Q: What is the target?

A: A BrnT family toxin from Rhodobacterales, or possibly one domain of it. The binder is a nanobody, numbered sequentially along its chain. All structures and binding outcomes here are computed predictions, not laboratory measurements.

Q: The target's sequence is: MRFSWDEAKREAVLAKHGIDFVDILPMFAGRLLVIPSHRDEPRWLAIGMVDGLEYAVVFTRRGDELRLISARRAKRNERRHYHAHEP

The starting nanobody is: QVQLVQSGGGLVQAGGSLRLSCAASVRTFSNYNMGWYRQAPGKQRELVADIFPGGFPMYADSGKGRFTISRDNAKNTVYLQMNRLKPEDTAVYYCHAQNLLDTSTGAWGQGTQVTVSS

Predicted structure:
Amino acid sequence: MRFSWDEAKREAVLAKHGIDFVDILPMFAGRLLVIPSHRDEPRWLAIGMVDGLEYAVVFTRRGDELRLISARRAKRNERRHYHAHEP
Amino acid sequence: QVQLVQSGGGLVQAGGSLRLSCAASVRTFSNYNMGWYRQAPGKQRELVADIFPGGFPMYADSGKGRFTISRDNAKNTVYLQMNRLKPEDTAVYYCHAQNLLDTSTGAWGQGTQVTVSS
């Protein structure tokens, strides 16, 4: 699997949310809560953790490519859902 | 280096089922993205399914609804359950392991033949 993104979008997300796509990649090595994000496209919302903080990432998947679309801090209800299923 | 040993496969009639297994020789198996790829004669190797270190599975369209990937971290093993097999599923199936925090292409199993007869 390989990660990809639009560099202009990476810069915009960093400016808006203070989150760099490069720094969020470790989230995918841990437990994820994954929800379909779009009815007509293979988009998903992933909730996961990096360094003790919860993040929400929209991604698409085609073959071995995982493409990051956006990233932000998880909302309160998303954090609640994520932790409610902890083993 | 990660070594991957595959088992399962063989000849089955259309509509039948097979389960593929892949055991990894690594102490940090839970950190790996595990996957199954296949290659039919004259075609490029294609992703069938993979499963994140945290256990979330993803499927290519070709096997969606018929194939199930799973992992057992205690046994360092990934599985592919293949149901309702079609002649189009005939291929060599390869296990793949990749540490997502590493930029390498990962490691491959030896391959196992799956042949689906009509």

Where is the site?

A: It spans the target's N-terminus, a helical stretch including Phe28 and Ala29, and strands bearing Val34, Trp44, Phe59, Arg61 and Leu66. It is largely hydrophobic, and the nanobody meets it mainly through CDR2 and CDR3.

Q: What is the expected binding outcome of P53F?

A: Probably greatly diminished binding. Pro53 in CDR2 rests against the target's Ala29, and with phenylalanine the model finds no convincing pose. The ring may be too large, or the loop may need proline's rigidity.

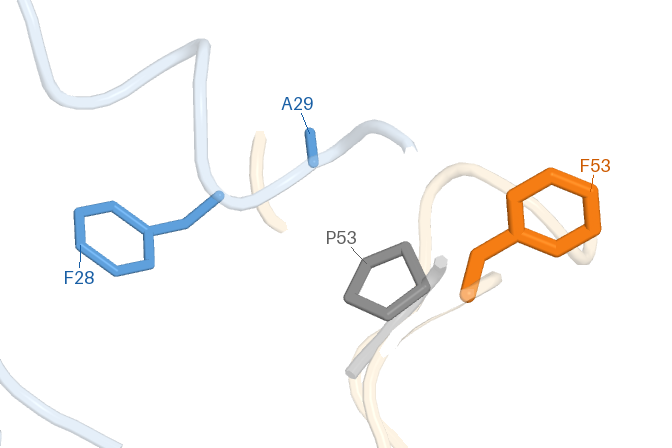
P53F is overlaid on the earlier pose near Phe28 and Ala29, with the old side chain gray, the new one orange and target residues blue. In every panel, a dashed line is a polar contact in that particular model; the discussion ignores those that don't recur across predictions.

Q: How would you characterise the impact of F56L on the bound state?

A: It is predicted to be strongly destabilised. Phe56 in CDR2 lies against the target's Val34, and the mutant has no reliable placement. Leucine is also hydrophobic, so the ring's size or flat shape probably matters.

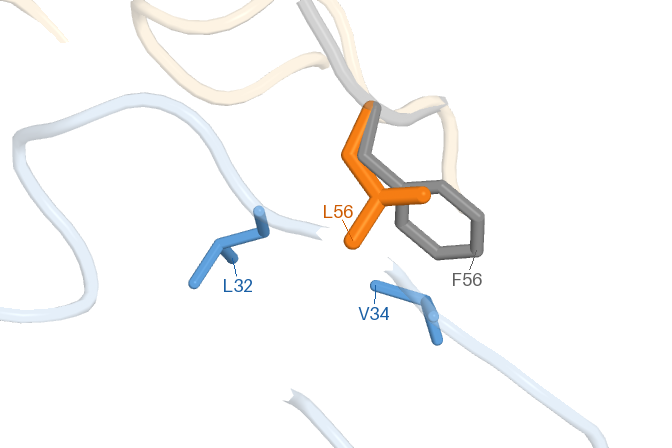
F56L is overlaid on the earlier pose beside the target's Leu32 and Val34.

Q: Does binding get worse or better with N31T?

A: Better, most likely, and this becomes the working design. Neither asparagine nor threonine at this CDR1 position touches the target consistently, so contacts do not explain the gain.

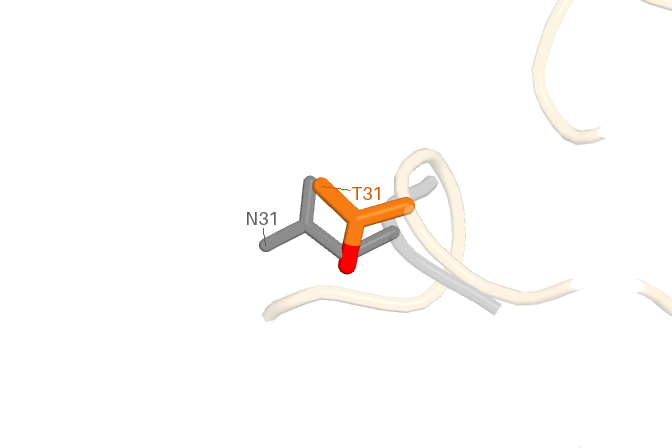
N31T is shown with no target residue close enough to draw.

Q: What outcome is expected from T103N?

A: Probably unchanged binding, so Thr103 stays. Both small polar residues lack a lasting target contact at this CDR3 position.

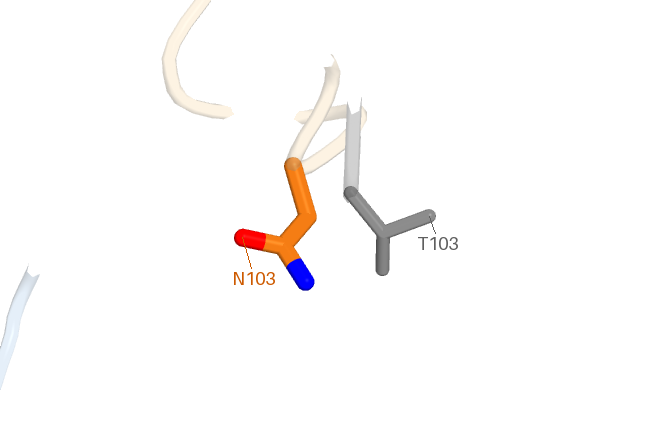
T103N is shown with no target residue within drawing range.

Q: How does Q98M affect the bound state?

A: It is predicted to be destabilised, so the change is dropped. Gln98 in CDR3 lies against the target's Met1 and hydrogen-bonds to its backbone. Methionine keeps the packing but loses the bond, and a new contact between the binder's Leu100 and Met1 apparently does not compensate.

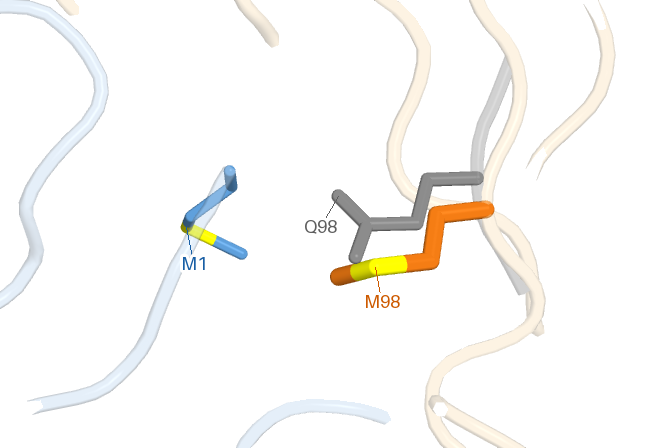
Q98M is shown beside the target's Met1.

Q: Is binding worse or better with S30A/G54D/F56Y?

A: Much worse, most likely. In the working design, Ser30 in CDR1 grazes the target's Ala29, Gly54 in CDR2 skims Gly30 and Arg31, and Phe56 covers Val34. The mutant has no dependable pose. A new charge or hydroxyl could disturb CDR2, but the three effects cannot be separated.

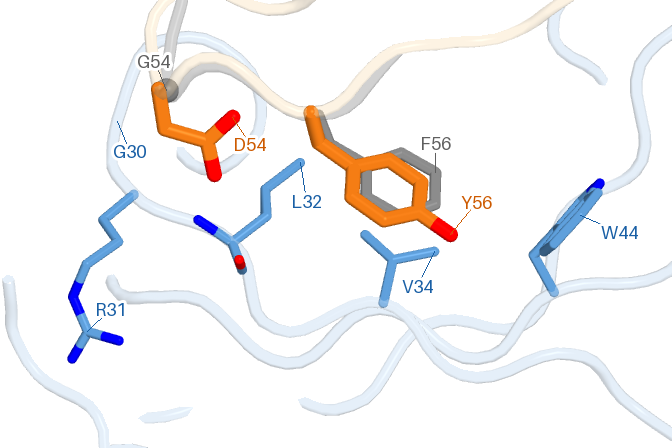
F56Y and G54D are overlaid on the earlier pose near the target's Gly30, Arg31, Leu32, Val34 and Trp44.

Q: What is the expected outcome of D50F/G54N/F56I?

A: Probably far weaker binding, with no clear docking position. These CDR2 changes remove Asp50's salt bridge to the target's Arg61, add a side chain at Gly54 and take away the ring against Val34. Any of them could contribute.

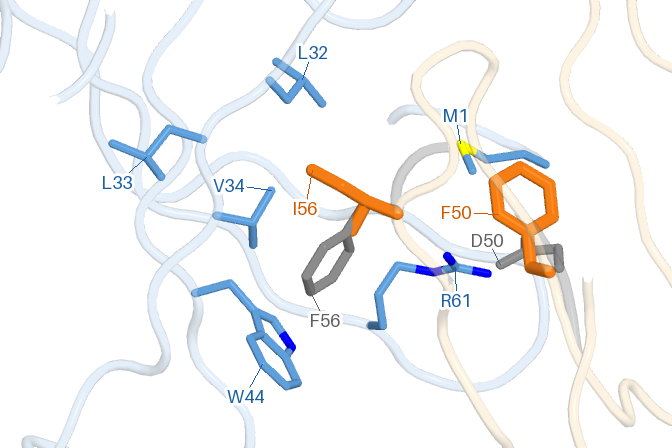
D50F and F56I are overlaid on the earlier pose near the target's Met1, Leu32, Val34, Trp44 and Arg61.

Q: What does N33M/F52L/L100V do to the bound state?

A: The model predicts destabilisation, so the working design stands. Phe52 in CDR2 nestles among the target's Met1, Phe28, Leu32 and Leu66, whereas leucine only brushes the last three. Val100 keeps Leu100's contacts with Phe3 and Phe28 and adds Ala29. Asn33 in CDR1 hardly reaches Met1, while Met33 leans on the target's Arg2.

Arg2 also gains a hydrogen bond from the binder's Tyr37 and a salt bridge from Asp50. However, Gln98 loses its hydrogen bond and the binder's Met58 leaves Phe59. Looser hydrophobic packing may outweigh the polar gains, though no single change is isolated.

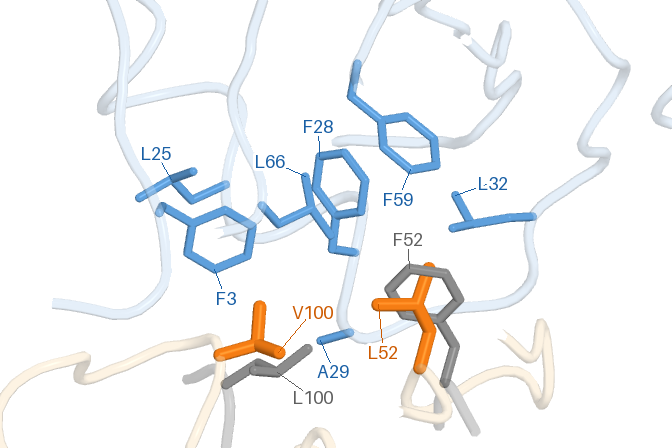
L100V and F52L are shown among the target's Phe3, Leu25, Phe28, Ala29, Leu32, Phe59 and Leu66.

Q: Does G54T make binding worse or better?

A: Much worse, most likely. Gly54 only skims the target's Gly30 and Arg31, yet threonine leaves no trustworthy pose. The loop may need a backbone shape that comes easily to glycine and poorly to a branched residue.

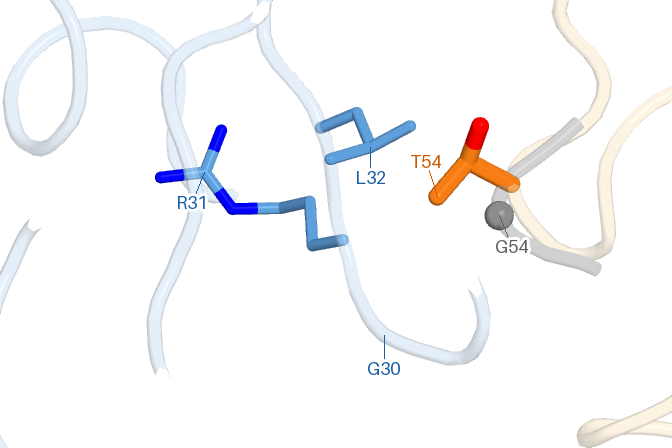
G54T is shown near the target's Gly30, Arg31 and Leu32.

Q: What binding outcome is expected for N33G?

A: Probably diminished binding, so Asn33 stays. Both residues make only slight contact with the target's Met1. The binder's Asp50 and Leu100 now reach Met1, but Gln98 loses its hydrogen bond and framework Leu47 leaves the target's Gly63. Asn33 may help position its neighbours.

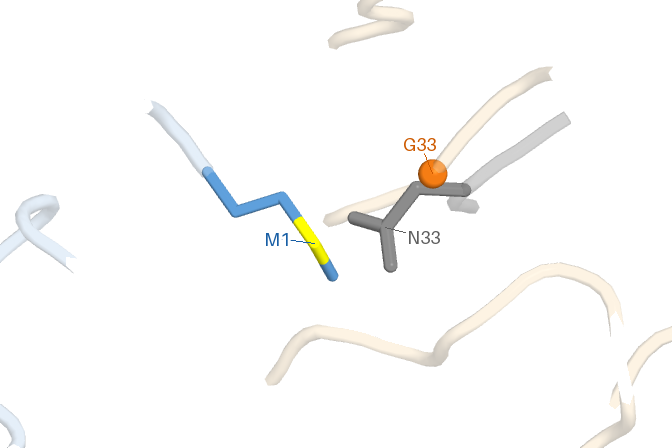
N33G is shown beside the target's Met1.

Q: How would you characterise the bound state with N33I/F52Y/F56W?

A: Severely destabilised, by prediction, with no settled pose. Isoleucine replaces Asn33 near the target's Met1, tyrosine brings a hydroxyl to Phe52's hydrophobic contacts, and tryptophan enlarges the ring at Val34. Crowding is plausible, but the responsible change is unknown.

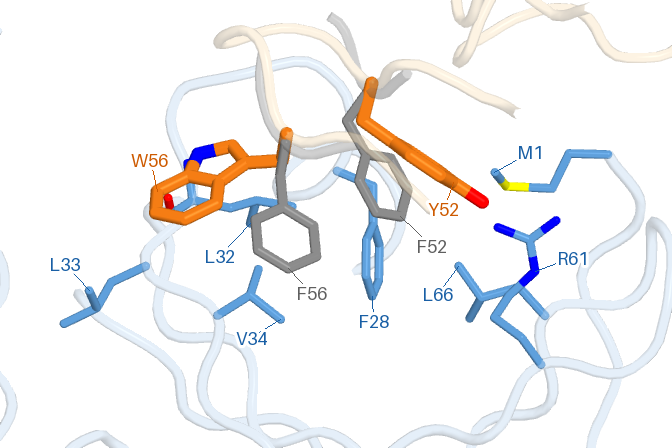
F52Y and F56W are overlaid on the earlier pose near the target's Met1, Phe28, Leu32, Val34, Arg61 and Leu66.

Q: Is binding worse or better with P53A?

A: Far worse, most likely. Replacing the proline against the target's Ala29 again leaves the pose uncertain. Since small and large replacements both fare badly, proline's shape and hold on the backbone seem a better explanation than bulk alone.

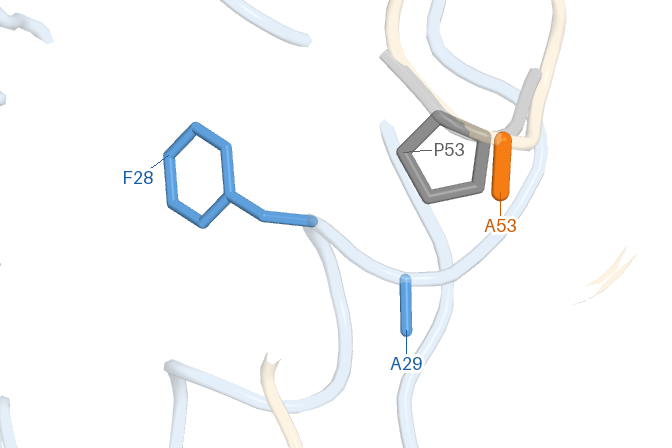
P53A is shown beside the target's Phe28 and Ala29.

Q: What is the expected outcome of D50Y?

A: Probably a large loss of binding, and no credible pose emerges. Tyrosine is bulkier than Asp50 and cannot form its salt bridge with the target's Arg61, suggesting that a small acidic residue suits this spot.

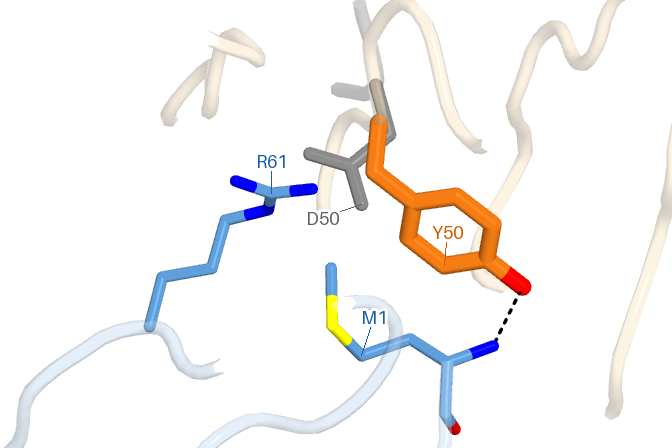
D50Y is shown near the target's Met1 and Arg61.

Q: What impact does F56Y/L100I/L101I have on the bound state?

A: Strong destabilisation is predicted. In the working design, Phe56 meets the target's Val34, Leu100 meets Phe3 and Phe28, and Leu101 meets Pro26 and Ala29. The mutant cannot be placed reliably. Every mutant replacing Phe56 so far fares badly, making F56Y a suspect, but the isoleucines could contribute.

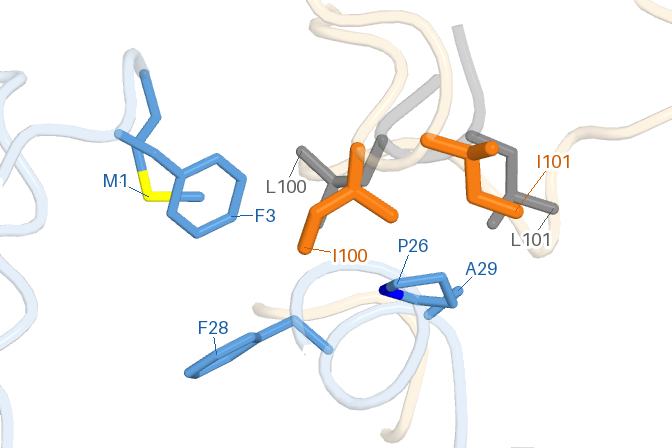
L100I and L101I are shown near the target's Met1, Phe3, Pro26, Phe28 and Ala29.

Q: Does binding get worse or better with G54R?

A: Worse, most likely, so glycine stays. Arginine packs against the target's Gly30 and Arg31, which glycine only skims, but more contact does not help. It may strain the loop, though less than threonine, and its charge may be unwelcome near Arg31.

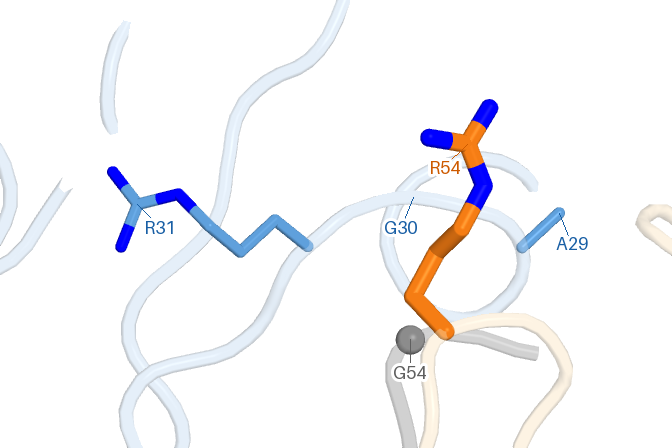
G54R is shown beside the target's Ala29, Gly30 and Arg31.

Q: What outcome is expected from N33Y/D50Y/Q98W?

A: Probably greatly diminished binding, without a convincing pose. Large rings replace Asn33 and Gln98 near the target's Met1, and Asp50's salt bridge to Arg61 is forfeited. D50Y is very damaging alone, so this says little about the other two.

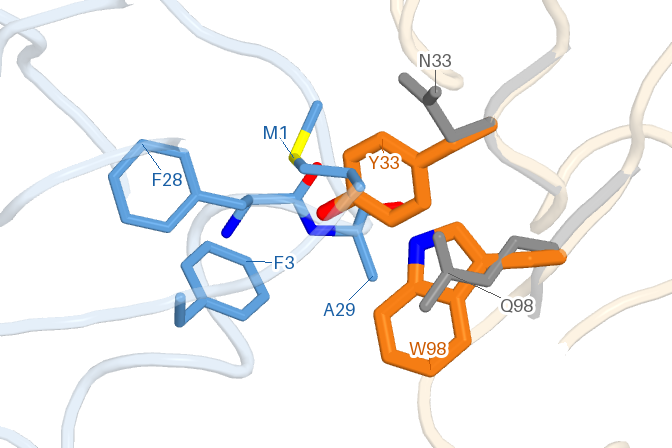
Q98W and N33Y are overlaid on the earlier pose near the target's Met1, Phe3, Phe28 and Ala29.

Q: How does Q98M/L100I/T103N affect the bound state?

A: It is predicted to be stabilised, and this becomes the working design. Met98 gives up glutamine's hydrogen bond but touches both Met1 and Phe3 on the target. Ile100 keeps Phe3 and Phe28 and adds Ala29, which Leu101 releases. Unlike the detached Thr103, Asn103 hydrogen-bonds to Phe3's backbone and rests against Phe3 and Leu25. The binder's Asn33 now packs against Met1, and framework Tyr37 bonds to Met1's backbone.

Alone, Q98M is unfavourable and T103N neutral, while L100I never appears singly. The gain may come from CDR3 repacking as a unit, with Tyr37 making up for the lost bond.

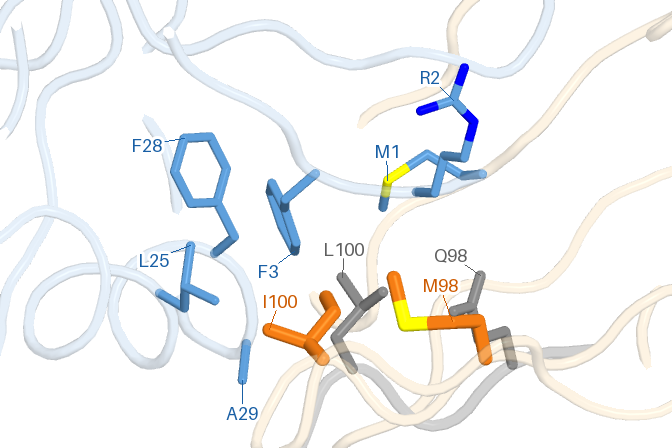
L100I and Q98M are shown among the target's Met1, Arg2, Phe3, Leu25, Phe28 and Ala29.

Q: Is binding worse or better with P57A?

A: Better, most likely, and the change joins the working design. Neither residue at this CDR2 position holds a steady target contact. Neighbouring Phe56, however, gains the target's Leu32 and Phe59, while Phe52 releases Leu32 and Leu47 leaves Gly63. Removing proline may let the loop seat Phe56 more fully.

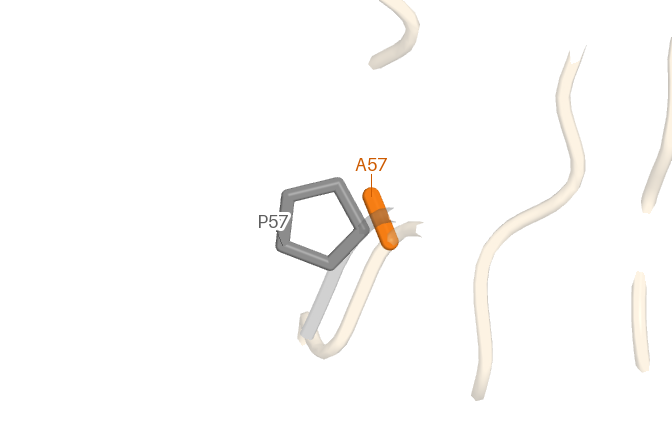
P57A is shown with no target residue near enough to draw.

Q: Which design is best overall?

A: The one carrying N31T/P57A/Q98M/L100I/T103N, with a confidently modelled interface and far better predicted binding than the start.

Its sequence is: QVQLVQSGGGLVQAGGSLRLSCAASVRTFSTYNMGWYRQAPGKQRELVADIFPGGFAMYADSGKGRFTISRDNAKNTVYLQMNRLKPEDTAVYYCHAMNILDNSTGAWGQGTQVTVSS

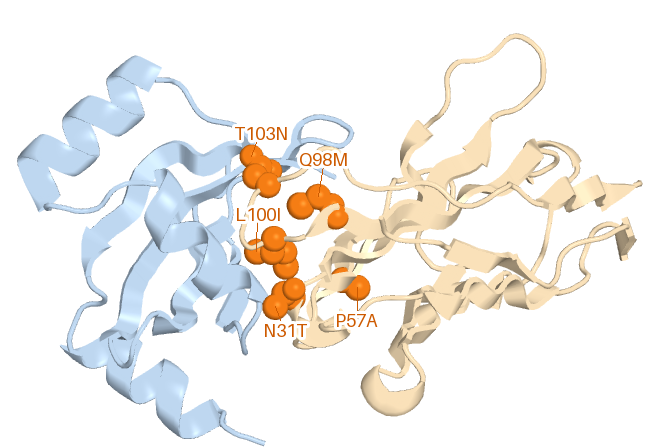
The whole final complex shows the target in pale blue and the binder in pale orange, with side chains that differ from the start as orange spheres.

Q: What does this target want from a binder?

A: The predictions favour broad hydrophobic coverage held by a few polar anchors. In CDR2, that means Phe52 against the target's Met1, Phe28 and Leu66, Phe56 against Leu32, Val34 and Phe59, and Met58 across Trp44, Phe59 and Arg61. Acidic Asp50 pairs with Arg61. Pro53 and Gly54 seem to shape the loop, while alanine is preferred over proline at 57.

In CDR3, they favour nonpolar Met98 and Ile100 together with Asn103, covering the target's Met1, Phe3 and nearby helix, with Leu101 on Pro26. The binder's Tyr37 and Asn103 supply hydrogen bonds to the target's N-terminal backbone. CDR1 does best with Thr31 and Asn33.

They argue against replacing Pro53, Gly54 or Phe56, putting a ring at 50, stripping the side chain from 33, or removing Gln98's hydrogen bond without compensating changes nearby.